Substitutions in a nanobody modelled against ribosomal protein bS6

The nanobody covered a face of the β-sheet of small ribosomal subunit protein bS6 from Actinomycetota, together with neighbouring loop residues and the C-terminal tail. This surface mixed aromatic and aliphatic side chains with acidic and basic ones. All structures and binding effects described here were predicted by computation, and none was measured in an experiment.

Target sequence: MRNYELVVIFDPTLEEEALEKELSKITSLIEKEKCIVSNVDKWGIRRLAYPIKKQESGYYVVIYFEGNKDIISELDRINKINDKILRHLIVKSDES

Starting nanobody: QVQLVESGGGSVQAGGSLRLSCAASGYTSSIRQMGWFRQAPGKEREGVAALWILLDLIYYADSVKGRFTVSLDNAKNTVYLQMNSLKPEDTALYYCAASSRFYSIERMPSGVNYWGQGTQVTVSA

Computed backbone of the complex, before any changes:
Amino acid sequence: MRNYELVVIFDPTLEEEALEKELSKITSLIEKEKCIVSNVDKWGIRRLAYPIKKQESGYYVVIYFEGNKDIISELDRINKINDKILRHLIVKSDES
Amino acid sequence: QVQLVESGGGSVQAGGSLRLSCAASGYTSSIRQMGWFRQAPGKEREGVAALWILLDLIYYADSVKGRFTVSLDNAKNTVYLQMNSLKPEDTALYYCAASSRFYSIERMPSGVNYWGQGTQVTVSA
Repeated sequence: MRNYELVVIFDPTLEEEALEKELSKITSLIEKEKCIVSNVDKWGIRRLAYPIKKQESGYYVVIYFEGNKDIISELDRINKINDKILRHLIVKSDES
Repeated sequence: QVQLVESGGGSVQAGGSLRLSCAASGYTSSIRQMGWFRQAPGKEREGVAALWILLDLIYYADSVKGRFTVSLDNAKNTVYLQMNSLKPEDTALYYCAASSRFYSIERMPSGVNYWGQGTQVTVSA
């Protein structure tokens, strides 16, 4: 397994309860696939450089996890179709 | 490894301008964010401006918004800080910083992998 960072930019109008529900879906999927969530870092509202889905702000969360290519593909799939997510990005944590 | 080399510091009268440069070399494909911090005597190091390369996100401290501009020249792996309308309170040692992971500006000081040696900016009244 390798270390990854998943950045998720949520619809900024989500109430806290809805945000936690969406985060729980992501972290539960990672754990179901026998991967490890290392940290969830909520950055909060940030202004976007350009509008996404007519939003000028987004709620940024970075999820640090250990996983494999199978979970990466599944995360890309589910996050792409989630209407509450403006944008996501998964990168490998390369420390070398 | 990544090495950061700063330049452009100096002395200037209030109202003047300076442009800081930070050239990155080595394994630069690992860099996720770059930024500028400053530390005045007797003060804690504070974030001034930061750029999250893949996130299209830029941060400015409230005290410098509208006066400072951070930018990146990808071809030269160089980040710049254009400092206009300088004030005596901008006097500090300015550090370039880079991280190979995504950190919020609040956590970035502890998450910095590479620091430059610092370049002094002195603004006289």

Residues were numbered sequentially along each chain, without an antibody numbering scheme. Every substitution was in the binder, and each design was made from, and compared with, the running best.

(1) R101H changed a CDR3 arginine that lay against target Glu5 and formed a salt bridge with target Glu95. The design was predicted to bind better and became the running best. His101 gave up the salt bridge but kept the packing and added a hydrogen bond to Glu5. A compact polar ring may have suited this nearby carboxylate more than a long, flexible chain did.

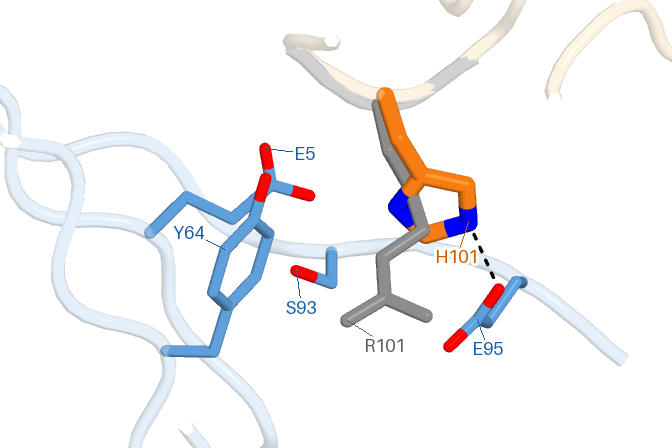
R101H near target Glu5, Tyr64, Ser93 and Glu95, with the old side chain in gray, the new one in orange and target residues in blue. Dashes in these pictures mark polar contacts in a single prediction; the text counts only contacts that most of the models share.

(2) S104T added a methyl group to a CDR3 serine that rested on target Trp43. Predicted binding was worse, and the substitution was set aside. Thr104 still touched Trp43, but the salt bridge from binder Glu106 to target Arg46 disappeared. The branched side chain may have shifted the loop in this particular background.

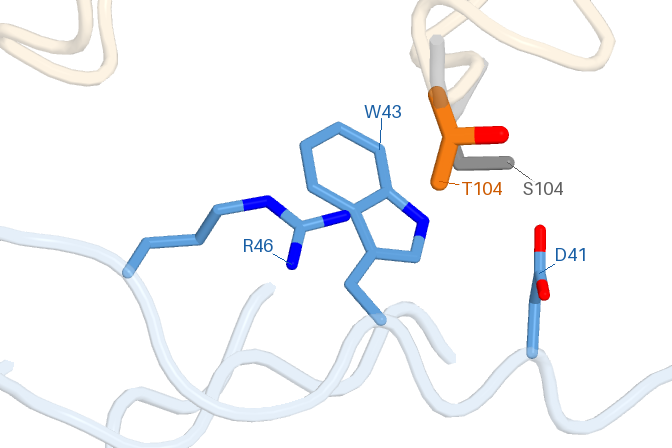
S104T with target Asp41, Trp43 and Arg46.

(3) W52Y+S104T+V112N altered Trp52 of CDR2 and Ser104, both against target Trp43, and Val112 of CDR3, which had no stable target contact. This combination was predicted to bind far worse and was discarded. Tyr52 and Thr104 stayed on Trp43 and Asn112 made no lasting contact, while binder Phe102 lost touch with target Val91. That small change did not readily explain so large a decline.

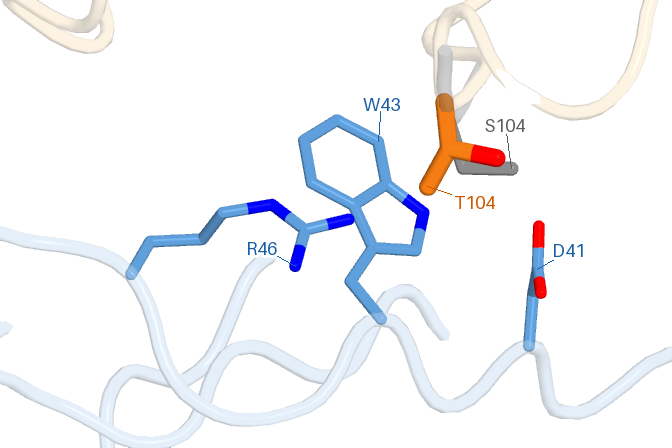
The S104T site of this design, beside target Asp41, Trp43 and Arg46.

(4) H101L replaced the histidine that both packed against and hydrogen-bonded to target Glu5. The leucine variant was predicted to bind worse, so His101 stayed. Leu101 preserved the packing but could not form the hydrogen bond, and new packing of binder Arg107 on target Asp41 did not compensate. With design 1, this suggested that the bond to Glu5 was what set histidine apart.

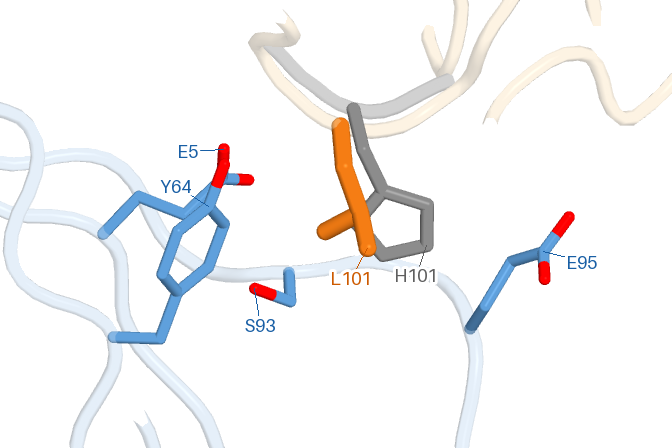
H101L among target Glu5, Tyr64, Ser93 and Glu95.

(5) F102L removed a CDR3 ring that contacted target Glu5, Val7, Trp43, Val62 and Val91, at a position whose backbone hydrogen-bonded to target Glu5 and Tyr64. The design was predicted to bind far worse and was dropped. Leu102 retained the backbone bonds but packed only against Trp43. Although binder Arg107 gained packing on target Asp41, binder Leu54 lost target Arg87 and Leu89, and binder Leu57 lost target Arg46. Leucine was probably too small to span this hydrophobic patch, with consequences reaching CDR2.

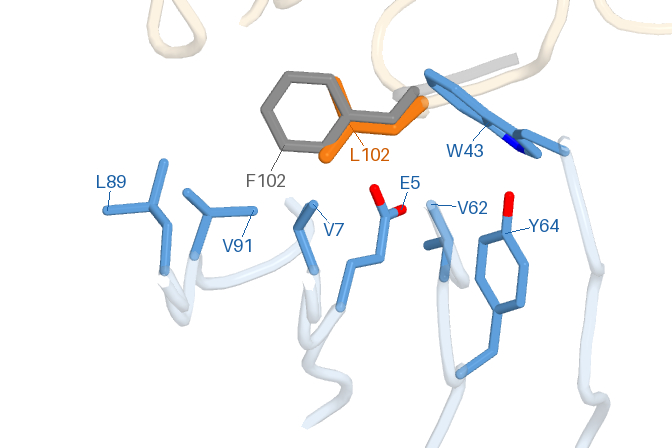
F102L surrounded by target Glu5, Val7, Trp43, Val62, Tyr64, Leu89 and Val91.

(6) Y27I+L54F+L57Y+S100T touched all three CDRs. Binder Tyr27 and Ser100 had only grazed target Asp94 and Glu5, respectively. Leu54 had packed on target Leu89 and made a backbone hydrogen bond to target Arg87, and Leu57 had lain against target Trp43, Arg46 and Tyr60. Binding was predicted to be far worse, and none of these was kept. Phe54 and Thr100 reproduced the old contacts, and Ile27 made no stable one. Tyr57 packed on and hydrogen-bonded to Arg46 but left Trp43 and Tyr60, a plausible cost that could not be separated from the other substitutions.

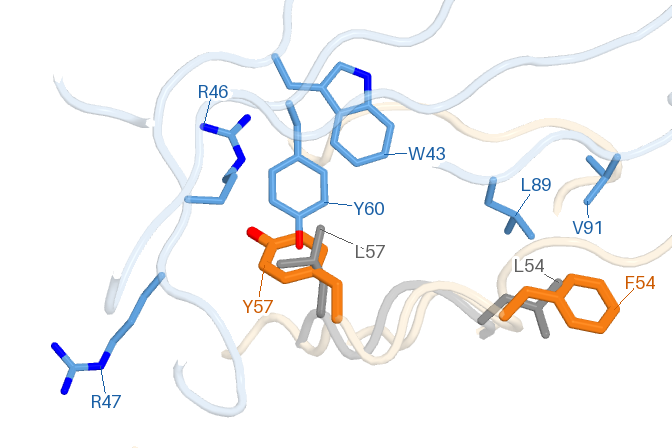
L57Y and L54F with target Trp43, Arg46, Arg47, Tyr60, Leu89 and Val91.

(7) L55Y enlarged a CDR2 leucine that sat against target Val7 and Trp43. The result was predicted to bind far worse, and Leu55 was retained. No reliable binding arrangement emerged, so the contacts of Tyr55 could not be assigned. A larger ring with a polar hydroxyl may not have fitted this nonpolar site.

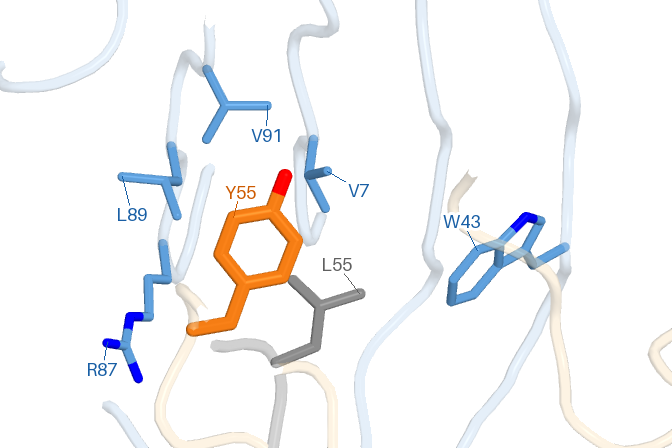
L55Y near target Val7, Trp43, Arg87, Leu89 and Val91.

(8) R32L+L54Y+L57I+R107N replaced both Leu54 and Leu57, whose contacts were as in design 6, along with two arginines. Arg32 of CDR1 had packed on target Val91 and hydrogen-bonded to the backbone of target Lys92, while Arg107 had formed a salt bridge with target Asp41. The set was predicted to bind far worse and was not adopted. Leu32 only brushed target Glu5 and Val91, and Tyr54 scarcely reached target Arg87 and Leu89. Ile57 held only target Tyr60, and Asn107 offered Asp41 a neutral hydrogen bond. Contacts thinned at every site, so no single substitution could be blamed.

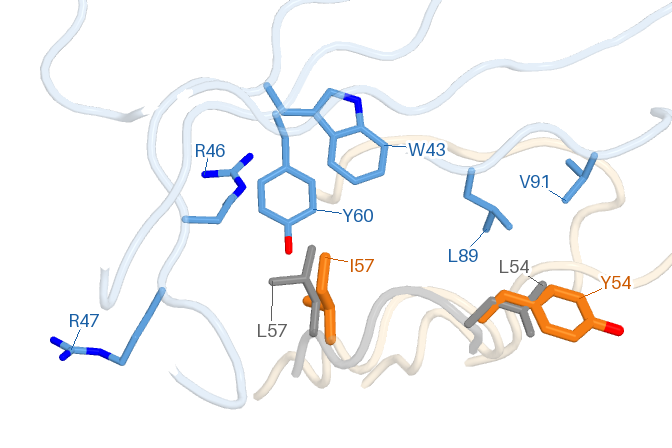
L57I and L54Y with target Trp43, Arg46, Arg47, Tyr60, Leu89 and Val91.

(9) L57T put a small polar residue in place of the leucine spanning target Trp43, Arg46 and Tyr60. Alone, it gave a design predicted to bind far worse, leaving the running best unchanged. Thr57 packed on and hydrogen-bonded to Tyr60 but no longer reached Trp43 or Arg46, and binder Leu55 picked up contacts with target Arg87 and Leu89. The new bonds apparently did not replace the nonpolar coverage that leucine had provided.

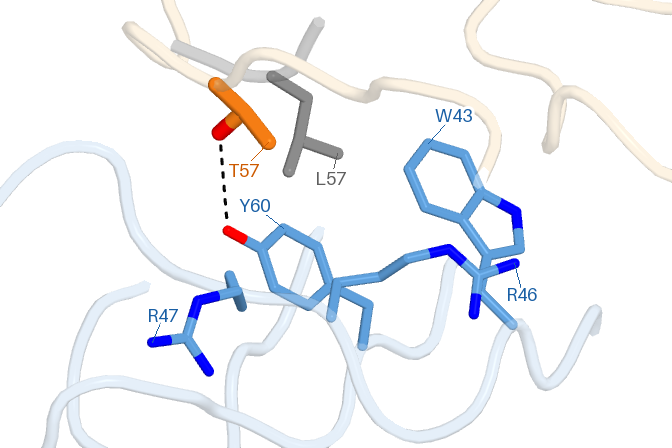
L57T beside target Trp43, Arg46, Arg47 and Tyr60.

(10) M34Y+S100P+Y103L+V112N changed one CDR1 and three CDR3 positions. Met34 and Val112 had no stable target contacts, Ser100 grazed target Glu5, and Tyr103 grazed target Trp43 and Tyr64. The design was predicted to bind better, and all four substitutions were carried forward. Tyr34 and Asn112 made no lasting contact, Leu103 remained marginal, and Pro100 brushed Glu5 and target Asp94. Binder Arg107 gained packing on target Asp41. Proline might have stiffened CDR3 favorably, but the contacts explained little and no substitution was isolated.

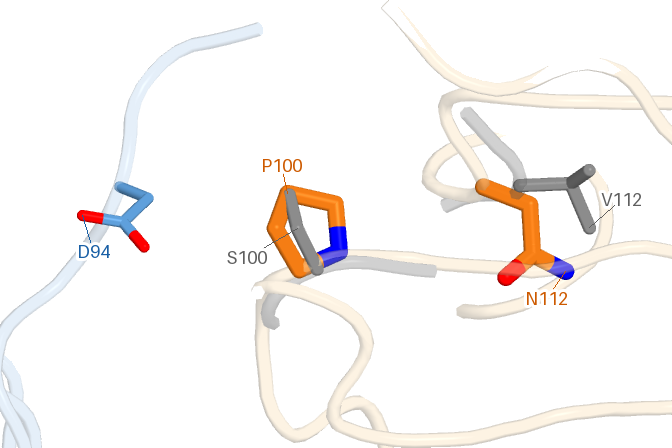
S100P and V112N with target Asp94.

(11) L54V+F102V+S104M+E106Y altered Leu54, which contacted target Arg87 and Leu89, and Phe102, which now covered target Val7, Trp43, Val62, Leu89 and Val91. It also replaced Ser104, on target Trp43, and Glu106, by then only weakly touching target Arg46. Far worse binding was predicted, and the design was abandoned. The complex could not be modelled with confidence. Given design 5, loss of the Phe102 ring was a likely contributor.

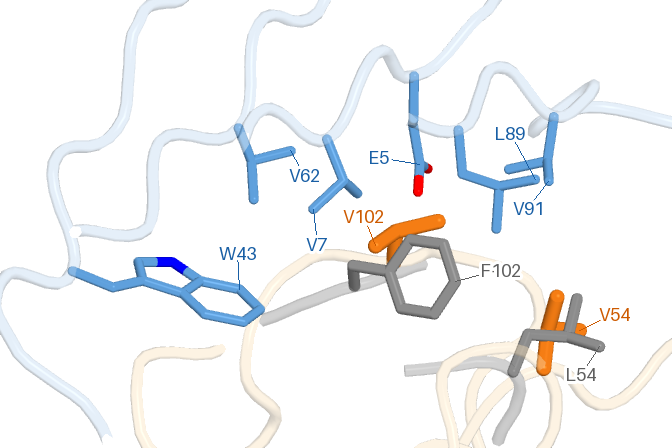
F102V and L54V with target Glu5, Val7, Trp43, Val62, Leu89 and Val91.

(12) L54V+Y114F shortened the leucine that met target Arg87 and Leu89 and removed the hydroxyl from a CDR3 tyrosine that grazed target Ser96. The pair was predicted to bind worse and was not kept. Val54 still packed on Leu89 but lost the backbone hydrogen bond to Arg87, Phe114 had no stable contact, and binder Leu57 slipped off target Tyr60. Branching close to the backbone at position 54 may have displaced CDR2, although Y114F could also have contributed.

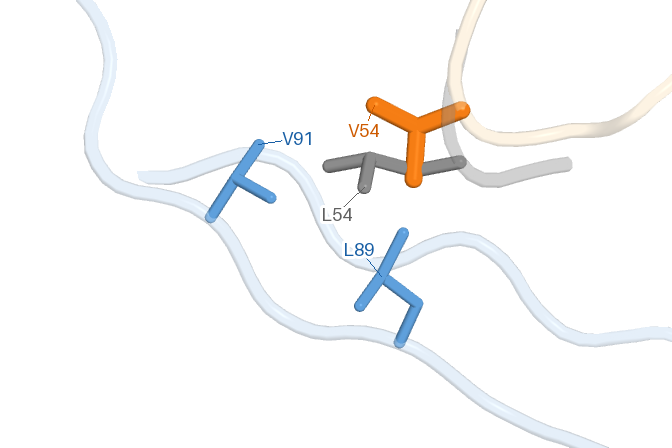
L54V beside target Leu89 and Val91.

(13) Q33T+W52Y+S104T changed Gln33 of CDR1, which had no stable target contact, and again Trp52 and Ser104, both on target Trp43. This design was predicted to bind better and became the running best. Tyr52 and Thr104 kept to Trp43, and Thr33 made no lasting contact. Binder His101 gained a hydrogen bond to target Glu95, while binder Phe102 lost target Leu89. The contrast with designs 2 and 3 suggested a dependence on context, supplied perhaps by Thr33 or by the substitutions of design 10.

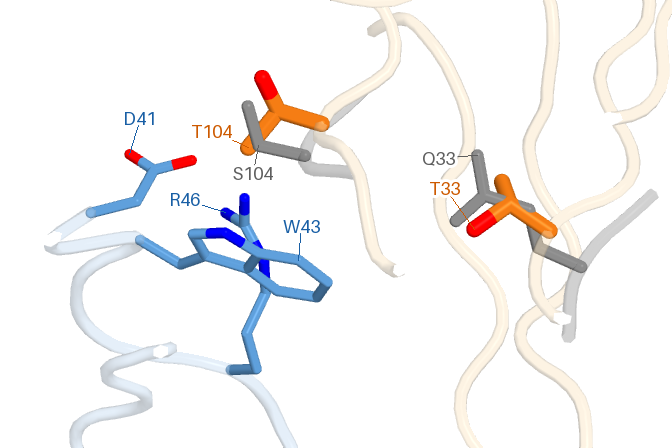
S104T and Q33T with target Asp41, Trp43 and Arg46.

(14) I58T+N113T introduced threonines in CDR2 and CDR3, replacing residues that had no stable target contact. Predicted binding was better, and both entered the running best. Neither threonine engaged the target steadily, so the contacts left the gain unexplained.

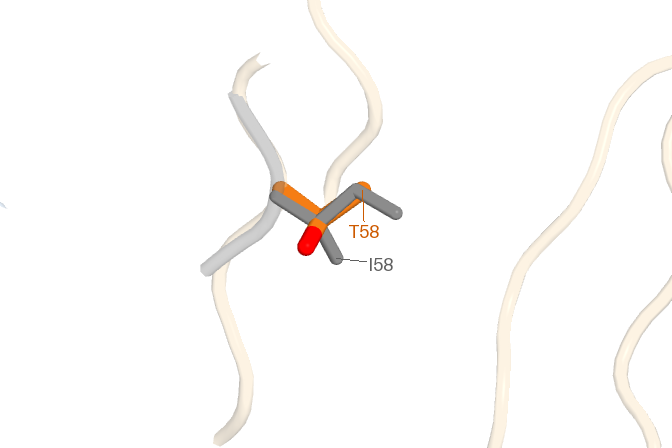
I58T, with no target residue close enough to be drawn.

(15) L57G+R107V+Y114I removed the side chain of Leu57, then against target Trp43 and Tyr60. It also replaced Arg107, which packed on and formed a salt bridge with target Asp41, and Tyr114, which grazed target Ser96. The design was predicted to bind far worse and was discarded. None of the new residues held a target contact, although binder Tyr59 came to rest on target Arg46. Losing both nonpolar packing and a charge pair probably accounted for the decline.

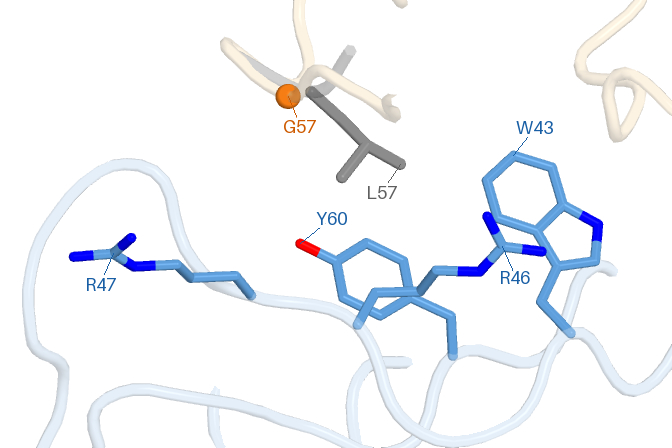
L57G near target Trp43, Arg46, Arg47 and Tyr60.

(16) R32A+Y52A+R107K+S110T truncated Arg32, which met target Val91 and the Lys92 backbone, and Tyr52, which lay on target Trp43. It also changed Arg107, the partner of target Asp41, and Ser110 of CDR3, which lacked a stable contact. Again the prediction was for far worse binding, and the running best stood. Both alanines lost contact and Thr110 made none, while Lys107 kept the salt bridge without the packing. The truncations were plausible causes, though neither was tested alone.

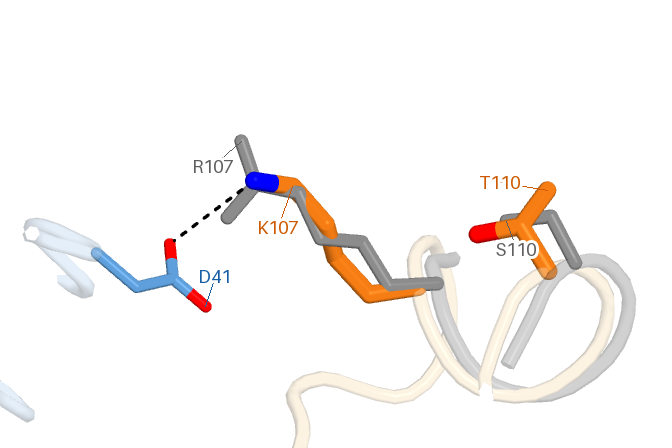
R107K and S110T with target Asp41.

Design 14 was the best overall and was predicted to bind far better than the starting nanobody. It carried Q33T+M34Y+W52Y+I58T+S100P+R101H+Y103L+S104T+V112N+N113T. Its interface was modelled with confidence and included contacts with the target's tail: binder Asn112 hydrogen-bonded to Glu95, binder Tyr27 packed on Ser96, and binder Gln1 made a backbone hydrogen bond with Ser96.

Final nanobody: QVQLVESGGGSVQAGGSLRLSCAASGYTSSIRTYGWFRQAPGKEREGVAALYILLDLTYYADSVKGRFTVSLDNAKNTVYLQMNSLKPEDTALYYCAASPHFLTIERMPSGNTYWGQGTQVTVSA

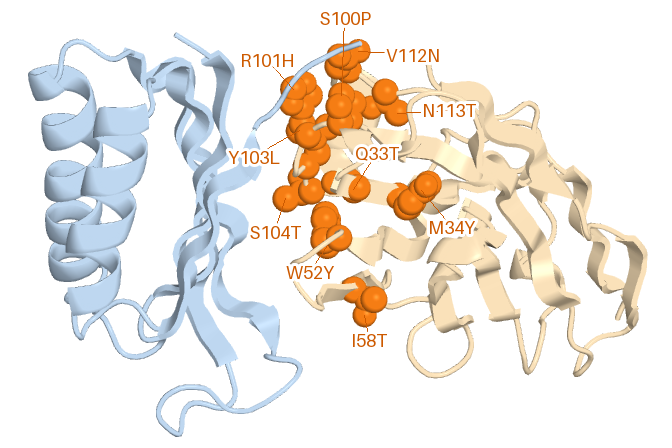
The final complex, with the target in pale blue, the binder in pale orange and side chains that differ from the start as orange spheres.

Overall, the predictions favored a binder that covered the nonpolar patch around target Val7, Trp43, Val62 and Val91 with closely fitted side chains. Single substitutions supported a phenylalanine ring at binder position 102 and leucines at 55 and 57. They also supported histidine at 101, able to hydrogen-bond to target Glu5. Combined substitutions pointed less firmly to leucine at 54 for target Arg87 and Leu89, an aromatic residue at 52 for Trp43, and arginines at 32 and 107 for the Lys92 backbone and Asp41. Position 104 took serine or threonine, depending on its surroundings. The predictions disfavored shrinking Phe102, enlarging Leu55, trading the reach of Leu57 for a hydrogen bond, and placing a purely nonpolar side chain at 101. Apart from His101, the gains came with sets of substitutions that preserved the central contacts and lay mostly at the edge of the interface or outside it.